# Design review: a minibinder for a bacterial SAM-dependent methyltransferase

The starting design is a 68-residue minibinder that lays its second strand along a strand of its target, a bacterial SAM-dependent methyltransferase. All structures and binding effects here are predictions and may be mistaken.

Target sequence: METIKAALIAALHRRGIDGESLVPWFFPTIEDYSARLRRAGFVISYISLFPRPTPLPGDVSSWLETFAENFLGALPTAERPAFLKEVRETLRRKLCDANGNWTADYVRLRFAAQKPLA

Starting binder sequence: SRREWFEKRGLDVRFTLLAPNTIEVDMAEQNAGKVTAEVVARAAEILAEAGAASSDDLTDAQLDEIFQ

Co-folded model of the target and the binder:
């Protein structure tokens, strides 16, 4: 979802607002997440981060309003429609195909872990 | 399926018990802050207690317990 996050941050930056501080998600490195698992007593069989493009629902505008809620909170209400239109147009160029099908650039974290028997 | 329970909470996570002491987790990377090591441990315990191989087979109450 880097494309989506970057579009939101860039649109806020064009308005003089630090969008990076508004990101509500925690994105650990594989190393950091693995250390957290091991500290809890897990042995990791495998751990992987990989791209998994994911189809979005047909009403991208409503999805974007919900997804961008934290970012919208930084704007006066009157400016929000123009902001959402700008972000949607940026995302359409990158995430929407010629047939109108939208795909989010999501990333999966997948692992298998085991706790030693007592 | 428990897809609705996860969607209401902004979670895209699946837990699979591969063996009695081995759990596989597949999640959207942005959910990693909510899927702590304690959550993973509770998921393994609850799946084992329920005799379920997948979080898809758990009740809402069991899912609430995992993410408490």

Binder residues 21, 23, 25, 27 and 29 form backbone hydrogen bonds with target Lys115, Ala113, Phe111, Leu109 and Val107, respectively. On one face of this shared sheet, the binder's acidic side chains meet target Tyr46, Arg108 and Arg110. On the other, its strand and its second and third helices cover a hydrophobic surface that includes target Tyr33, Leu37, Phe42, Leu109 and Phe111.

Each mutant is built on and compared with the baseline, the best design so far.

## 1. Glu29Arg

Binder Glu29, in the second helix, packs against target Phe27 and Val107 and pairs with the Val107 backbone. Applied to this binder, Glu29Arg is predicted to be neutral for binding, so the baseline stays.

The arginine keeps those contacts, forms a salt bridge with target Glu2, hydrogen-bonds to the backbone of Phe27 and Pro28, and packs against Pro28 and Leu49. The cost of ordering and desolvating a long charged side chain may cancel these additions.

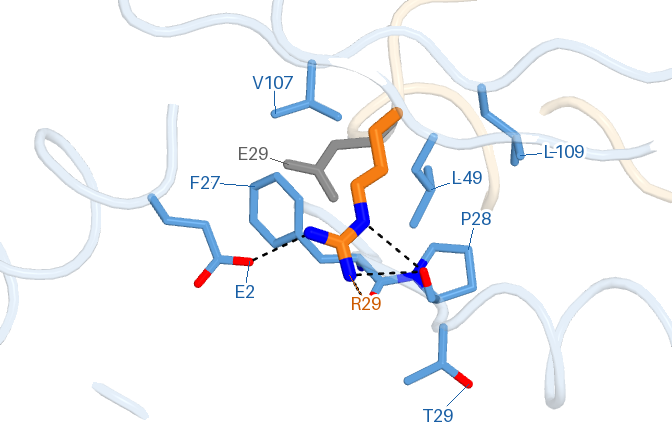
Glu29Arg near target Glu2, Phe27, Pro28 and Val107, with the old side chain gray, the new one orange and target residues blue. Dashes in these pictures mark polar contacts in a single prediction; some don't hold up in repeat predictions, and the text doesn't count them.

## 2. Gln30Ile and Ala37Met

Binder Gln30, in the second helix, rests on target Met1, Trp25 and Phe27, while binder Ala37, in the third, touches target Leu37. Together, Gln30Ile and Ala37Met bring no predicted change from the baseline and are dropped.

Ile30 keeps the same partners, and Met37 extends to target Tyr33, Arg36 and Ala40. Binder Glu24 gains packing against target Arg110, but binder Ala32 and Ala41 lose theirs against target Tyr33 and Phe42. The extra bulk may simply trade one contact for another.

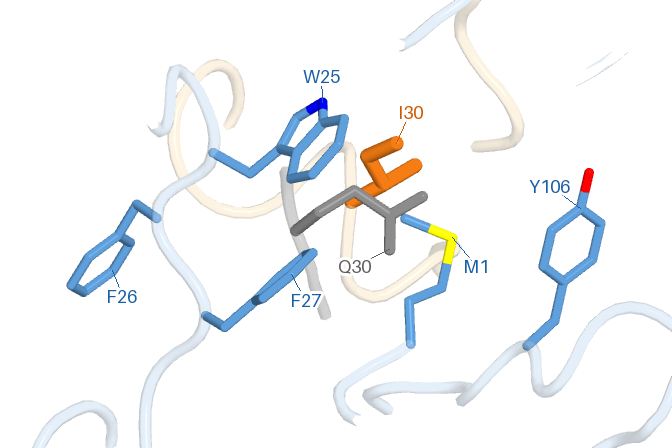
Gln30Ile beside target Met1, Trp25 and Phe27.

## 3. Met27Leu

Binder Met27, on the pairing strand, lies against target Tyr33 and Leu109. The thing to know about Met27Leu is that it leaves the modelled interaction about as strong as before. The baseline keeps methionine.

Leucine loses Tyr33 but retains both packing and backbone pairing with Leu109. A hydrophobic side chain of similar size seems an adequate substitute.

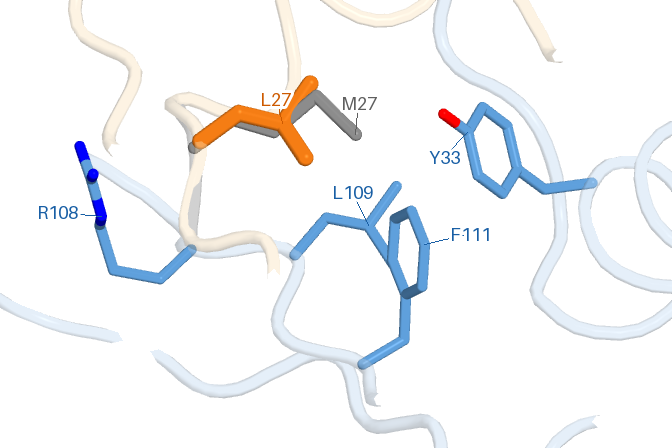
Met27Leu with target Tyr33, Leu109 and Phe111.

## 4. Val25Trp and Gln30Trp

Binder Val25 pairs with and packs against target Phe111, and binder Gln30 touches target Met1, Trp25 and Phe27. Following Val25Trp and Gln30Trp, the complex shows essentially unchanged predicted binding, and neither is kept.

The tryptophan at 25 finds no new partner, while the one at 30 adds target Tyr106. Binder Asp26 loses a backbone hydrogen bond to target Arg108, and binder Met27 loses contact with target Tyr33. Small adjustments to fit the rings may offset the added packing.

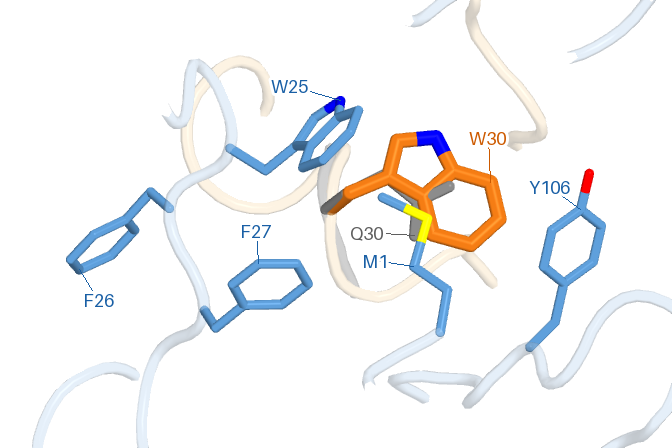
Gln30Trp among target Met1, Trp25, Phe27 and Tyr106.

## 5. Glu24Asp

Binder Glu24, on the sheet's polar face, hydrogen-bonds to and packs against target Tyr46. Predicted binding with Glu24Asp holds, and the baseline stands.

The shorter acid keeps the hydrogen bond, gives up the packing and forms a salt bridge with target Arg110, apparently an even exchange.

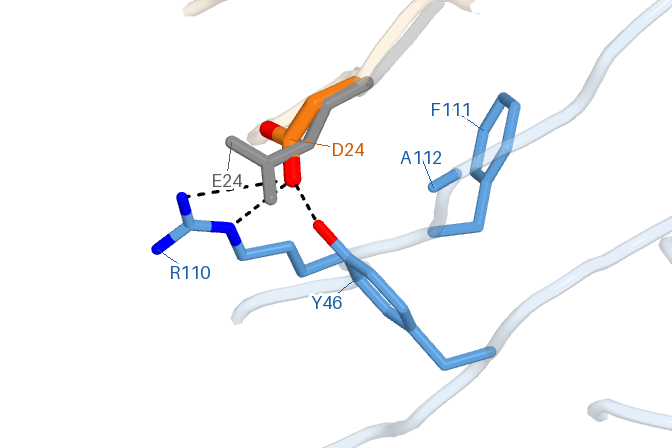
Glu24Asp near target Tyr46 and Arg110.

## 6. Asn21Asp and Glu29Arg

Binder Asn21, in the loop before the pairing strand, bonds to the backbone of target Lys115 and touches Leu117. Binder Glu29 sits against target Phe27 and Val107. Applied together, Asn21Asp and Glu29Arg are predicted to be neutral and are not carried forward.

Asp21 loses Leu117, and Arg29 repeats its earlier contacts except the salt bridge to target Glu2. Both positions keep their backbone pairing, which may matter more than their side chains.

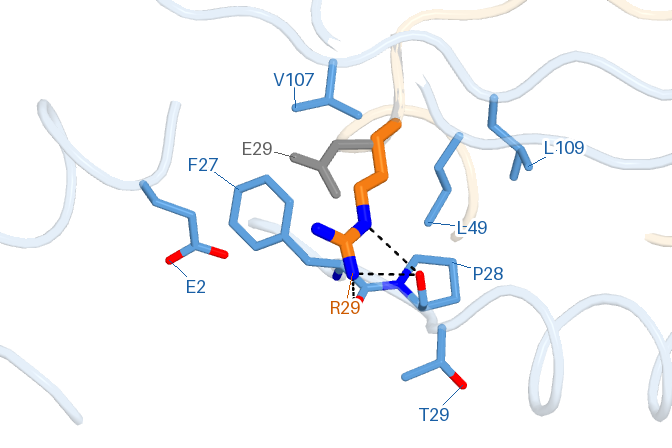
Glu29Arg with target Phe27, Pro28, Leu49 and Val107.

## 7. Asp12Asn

Binder Asp12, on the first strand, forms a salt bridge with target Arg108. For Asp12Asn, the computed verdict is no change from the baseline, which remains in place.

Asparagine still hydrogen-bonds to Arg108. The charge may be dispensable because binder Asp26 also pairs with that arginine.

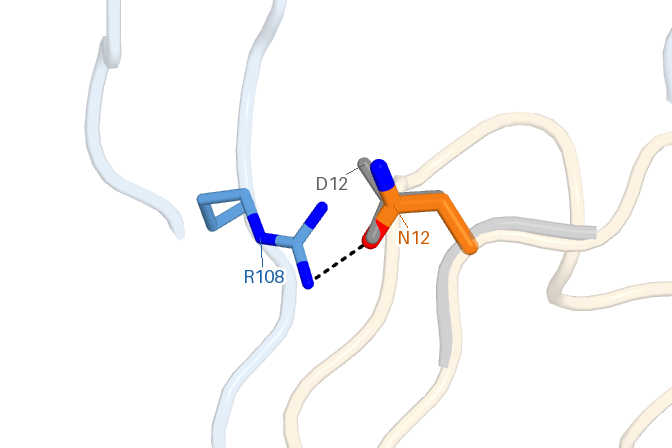
Asp12Asn facing target Arg108.

## 8. Ile23Met and Met27Phe

Binder Ile23 pairs with the backbone of target Ala113, and binder Met27 packs against target Tyr33 and Leu109. Ile23Met with Met27Phe strengthens the predicted interaction, and this mutant becomes the baseline.

Met23 makes only the same backbone link. Binder Phe27 keeps the methionine's contacts and also reaches target Phe111, although binder Ala32 loses target Tyr33. A rigid ring filling the space between target aromatics is a plausible explanation, but neither mutation is tested alone, so the credit belongs to the pair.

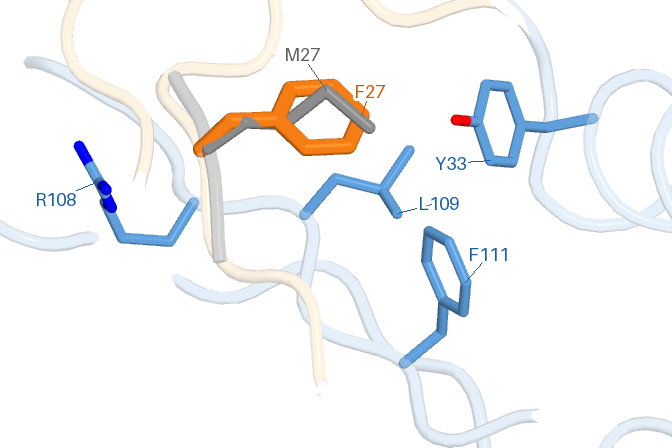
Met27Phe among target Tyr33, Leu109 and Phe111.

## 9. Glu24Asn and Ala41Leu

Binder Glu24 contacts target Tyr46, while binder Ala41, in the third helix, only grazes target Phe42 and Lys115. Following Glu24Asn and Ala41Leu, modelled binding is about the same, and both are set aside.

Asn24 lets go of Tyr46 and makes little other contact. Leu41 packs against target Phe42 and Lys115, and binder Glu29 picks up target Leu49. The changes may cancel, or each may matter little.

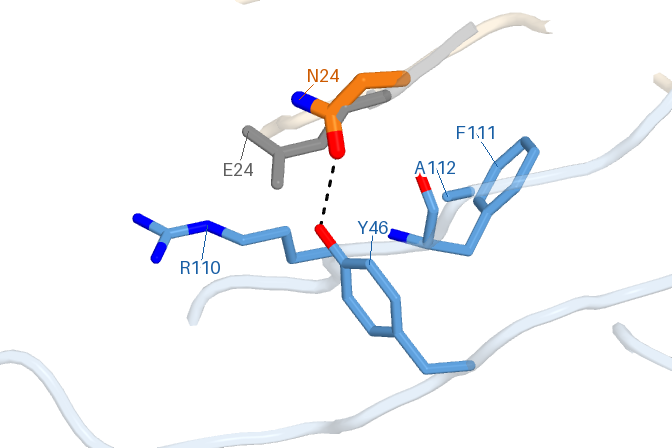
Glu24Asn near target Tyr46, Arg110 and Ala112.

## 10. Glu29Arg

In the current baseline, binder Glu29 still lies against target Phe27 and Val107. Binding with Glu29Arg is predicted to hold, so glutamate stays.

Arginine again reaches target Glu2, Leu49 and the backbone of Phe27 and Pro28, while binder Ala32 gains target Phe26 and Tyr33. Since either charge serves, the backbone pairing and side-chain packing common to both probably do the work.

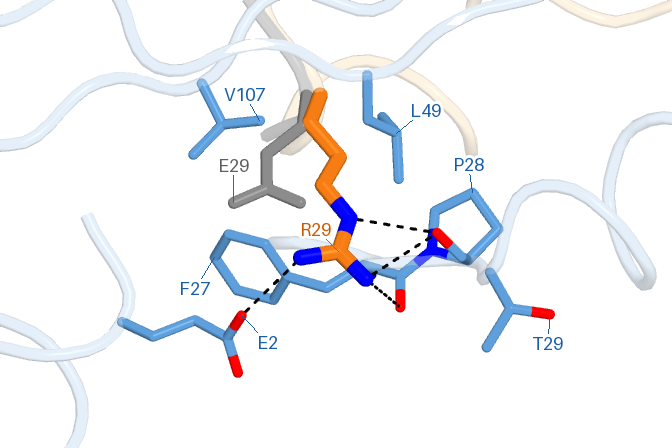
Glu29Arg beside target Glu2, Phe27, Pro28 and Leu49.

## 11. Val25Ile

Binder Val25 sits mid-strand, paired with and packed against target Phe111. Val25Ile is expected to be neutral for binding and is not adopted.

Isoleucine makes the same contacts. As with tryptophan earlier, the added bulk finds no new partner, suggesting that valine already covers what is available.

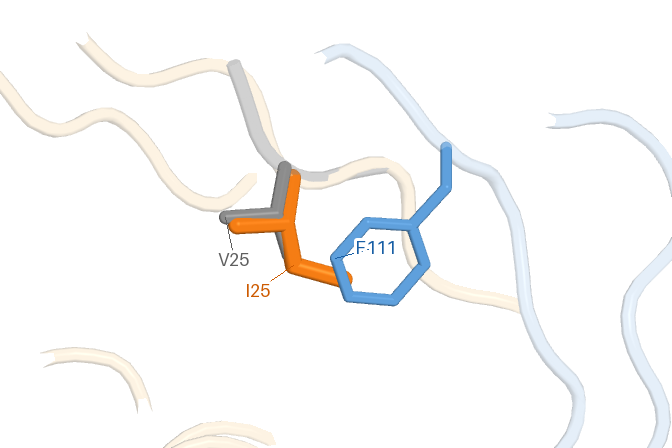
Val25Ile against target Phe111.

## 12. Glu24Trp

Binder Glu24 has both a hydrogen bond and packing with target Tyr46. Glu24Trp registers no predicted change from the baseline, which is retained.

The ring spreads over target Tyr46, Arg110, Phe111 and Ala112, but the hydrogen bond goes, as does a backbone bond between binder Asp26 and target Arg108. This position seems open enough to accept very different side chains without favoring any.

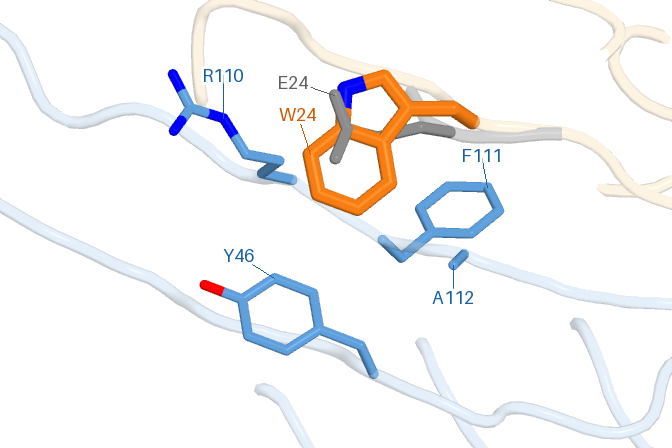
Glu24Trp over target Tyr46, Arg110, Phe111 and Ala112.

## 13. Ala32His

Binder Ala32, in the second helix, rests on target Pro28. Ala32His weakens the predicted interaction with the target and is discarded.

Histidine keeps Pro28 and adds target Tyr33, and binder Thr22 gains a hydrogen bond to target Gln114. These additions do not explain the decline. One inference is that the helix lies too close to the target here to fit a larger, polar side chain comfortably.

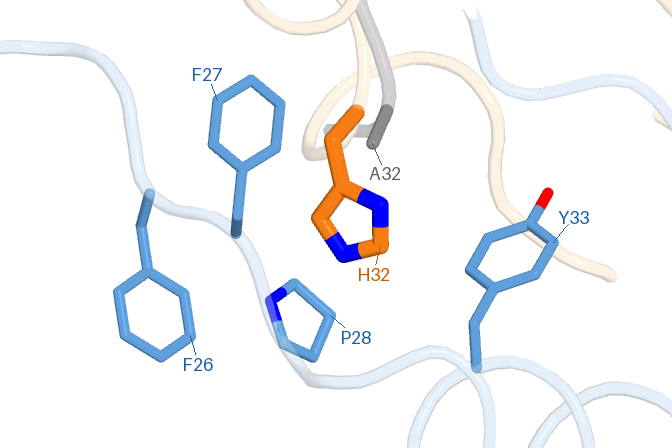
Ala32His next to target Pro28 and Tyr33.

## 14. Ala28Leu

Binder Ala28, at the end of the pairing strand, makes only glancing contact with target Val107 and Arg108. Following Ala28Leu, the complex shows greatly improved predicted binding, and this mutant is the new baseline.

Leucine packs against target Tyr106, which binder Gln30 also touches in this design. Covering an aromatic surface beyond alanine's reach probably secures this end of the shared sheet. Placement seems to matter, since the earlier mutant that reached Tyr106 with a tryptophan at 30 showed no net gain.

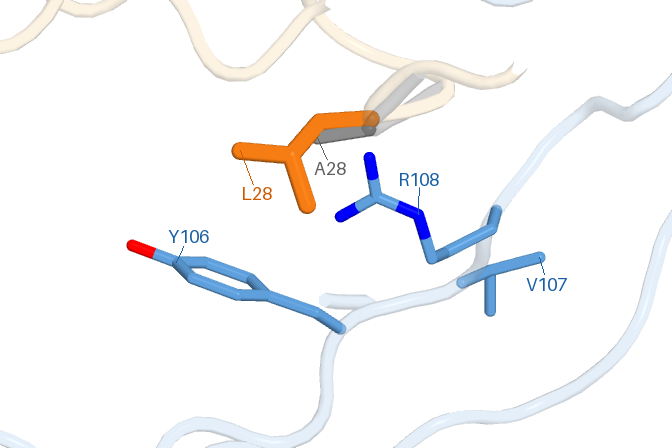
Ala28Leu with target Tyr106, Val107 and Arg108.

## 15. Ala32Arg

Binder Ala32 still packs against target Pro28. Predicted binding with Ala32Arg worsens sharply, so the baseline keeps alanine.

Arginine contacts target Phe27, Pro28, Tyr33 and Leu109 and hydrogen-bonds to the Pro28 backbone, while binder Gln30 loses target Tyr106. It likely pushes a charge into hydrophobic surroundings and disturbs the helix's seating. As with histidine, a larger polar residue touches more of the target yet fares worse.

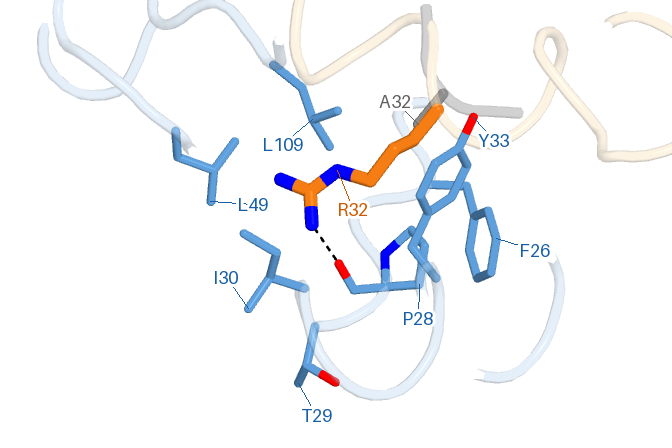
Ala32Arg among target Pro28, Tyr33 and Leu109.

## 16. Glu24Lys

Binder Glu24 hydrogen-bonds to target Tyr46 and now packs against both Tyr46 and Arg110. Applied to this baseline, Glu24Lys is predicted to be neutral and is not taken forward.

Lysine loses Tyr46 and packs against Arg110, bringing like charges close. That even this is tolerated suggests an exposed site where water can screen the repulsion.

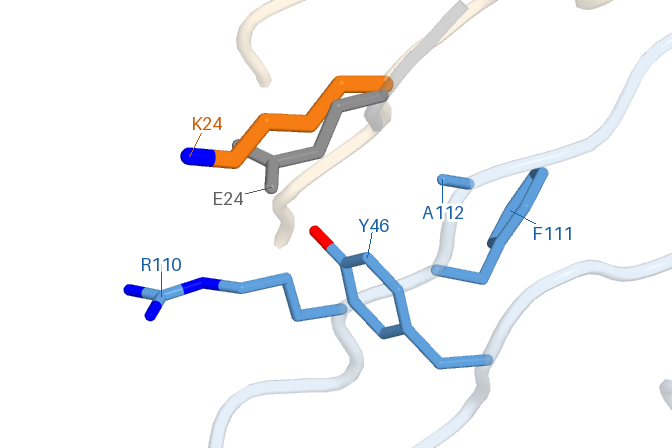
Glu24Lys near target Tyr46 and Arg110.

## 17. Asp26Met

Binder Asp26, on the pairing strand, packs against target Arg108 and Arg110 and forms salt bridges with both. Asp26Met is a predicted regression from the baseline, and aspartate stays.

Methionine packs against both arginines and target Phe50, and binder Leu28 gains target Arg108. However, the salt bridges vanish, along with binder Asp12's backbone hydrogen bond to Arg108. Nonpolar contact apparently cannot replace a negative charge between these positive groups.

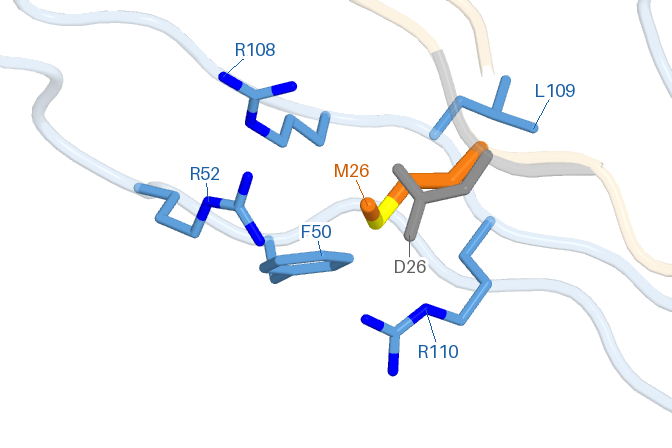
Asp26Met with target Phe50, Arg108 and Arg110.

## 18. Phe27Asn and Ala41Phe

Binder Phe27 nestles against target Tyr33, Leu109 and Phe111, while binder Ala41 just brushes target Phe42. Together, Phe27Asn and Ala41Phe weaken the modelled interaction, and neither is kept.

Asn27 retains the backbone pairing and adds a backbone hydrogen bond with target Arg108, but loses all the ring's packing. Phe41 contacts target Lys115, binder Leu28 gains target Arg108, and binder Glu24 loses its packing on target Arg110. Emptying the hydrophobic site at 27 is the likeliest cause, though Phe41 may contribute.

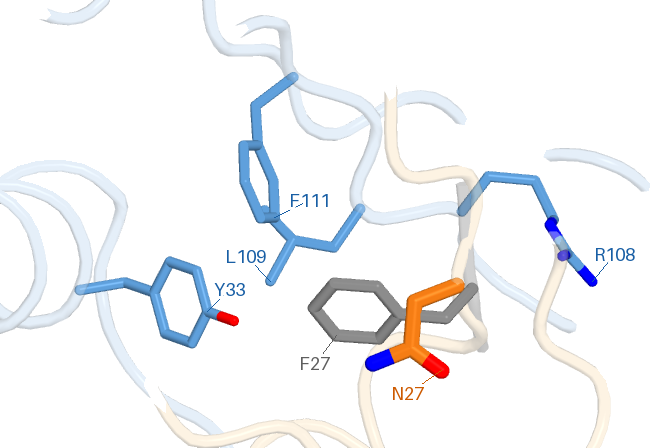
Phe27Asn beside target Tyr33, Arg108, Leu109 and Phe111.

## The final design

The best design is mutant 14, which carries Ile23Met, Met27Phe and Ala28Leu. Its predicted binding is far better than the starting design's, and its interface is modelled with confidence.

Final binder sequence: SRREWFEKRGLDVRFTLLAPNTMEVDFLEQNAGKVTAEVVARAAEILAEAGAASSDDLTDAQLDEIFQ

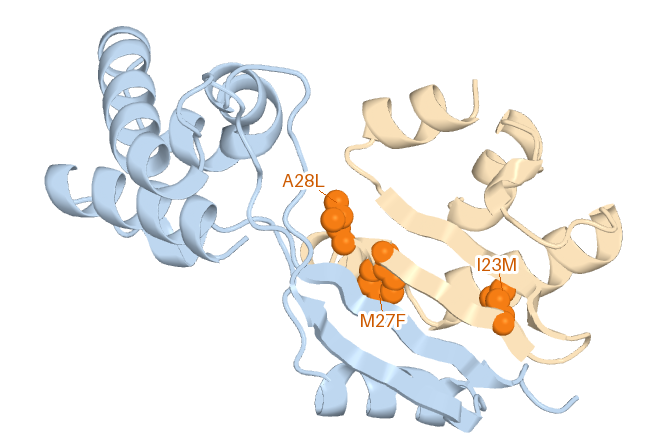
The final complex, with the target pale blue, the binder pale orange and the side chains that differ from the start as orange spheres.

## What this target wants

The predictions favor a binder strand paired along target Val107 to Lys115, an arrangement every mutant retains. On that strand, they favor leucine at 28 to cover target Tyr106, the clearest single gain, and aspartate at 26 between target Arg108 and Arg110. Position 27 appears to need a hydrophobic side chain for the site formed by target Tyr33, Leu109 and Phe111. Phenylalanine does best there, with the caveat that it arrives together with Met23. Valine at 25 suffices against target Phe111.

Binder position 32 is best left as alanine against target Pro28. Position 24 accepts varied chemistry, 29 takes either charge, and 12 tolerates a neutral amide, all without predicted gain. The models argue against large polar residues at 32, against removing the acid at 26 and, less certainly, against a small polar residue at 27. Extra contacts alone are a poor guide, since the predicted gains come where hydrophobic side chains reach the target's aromatic surfaces from the paired strand.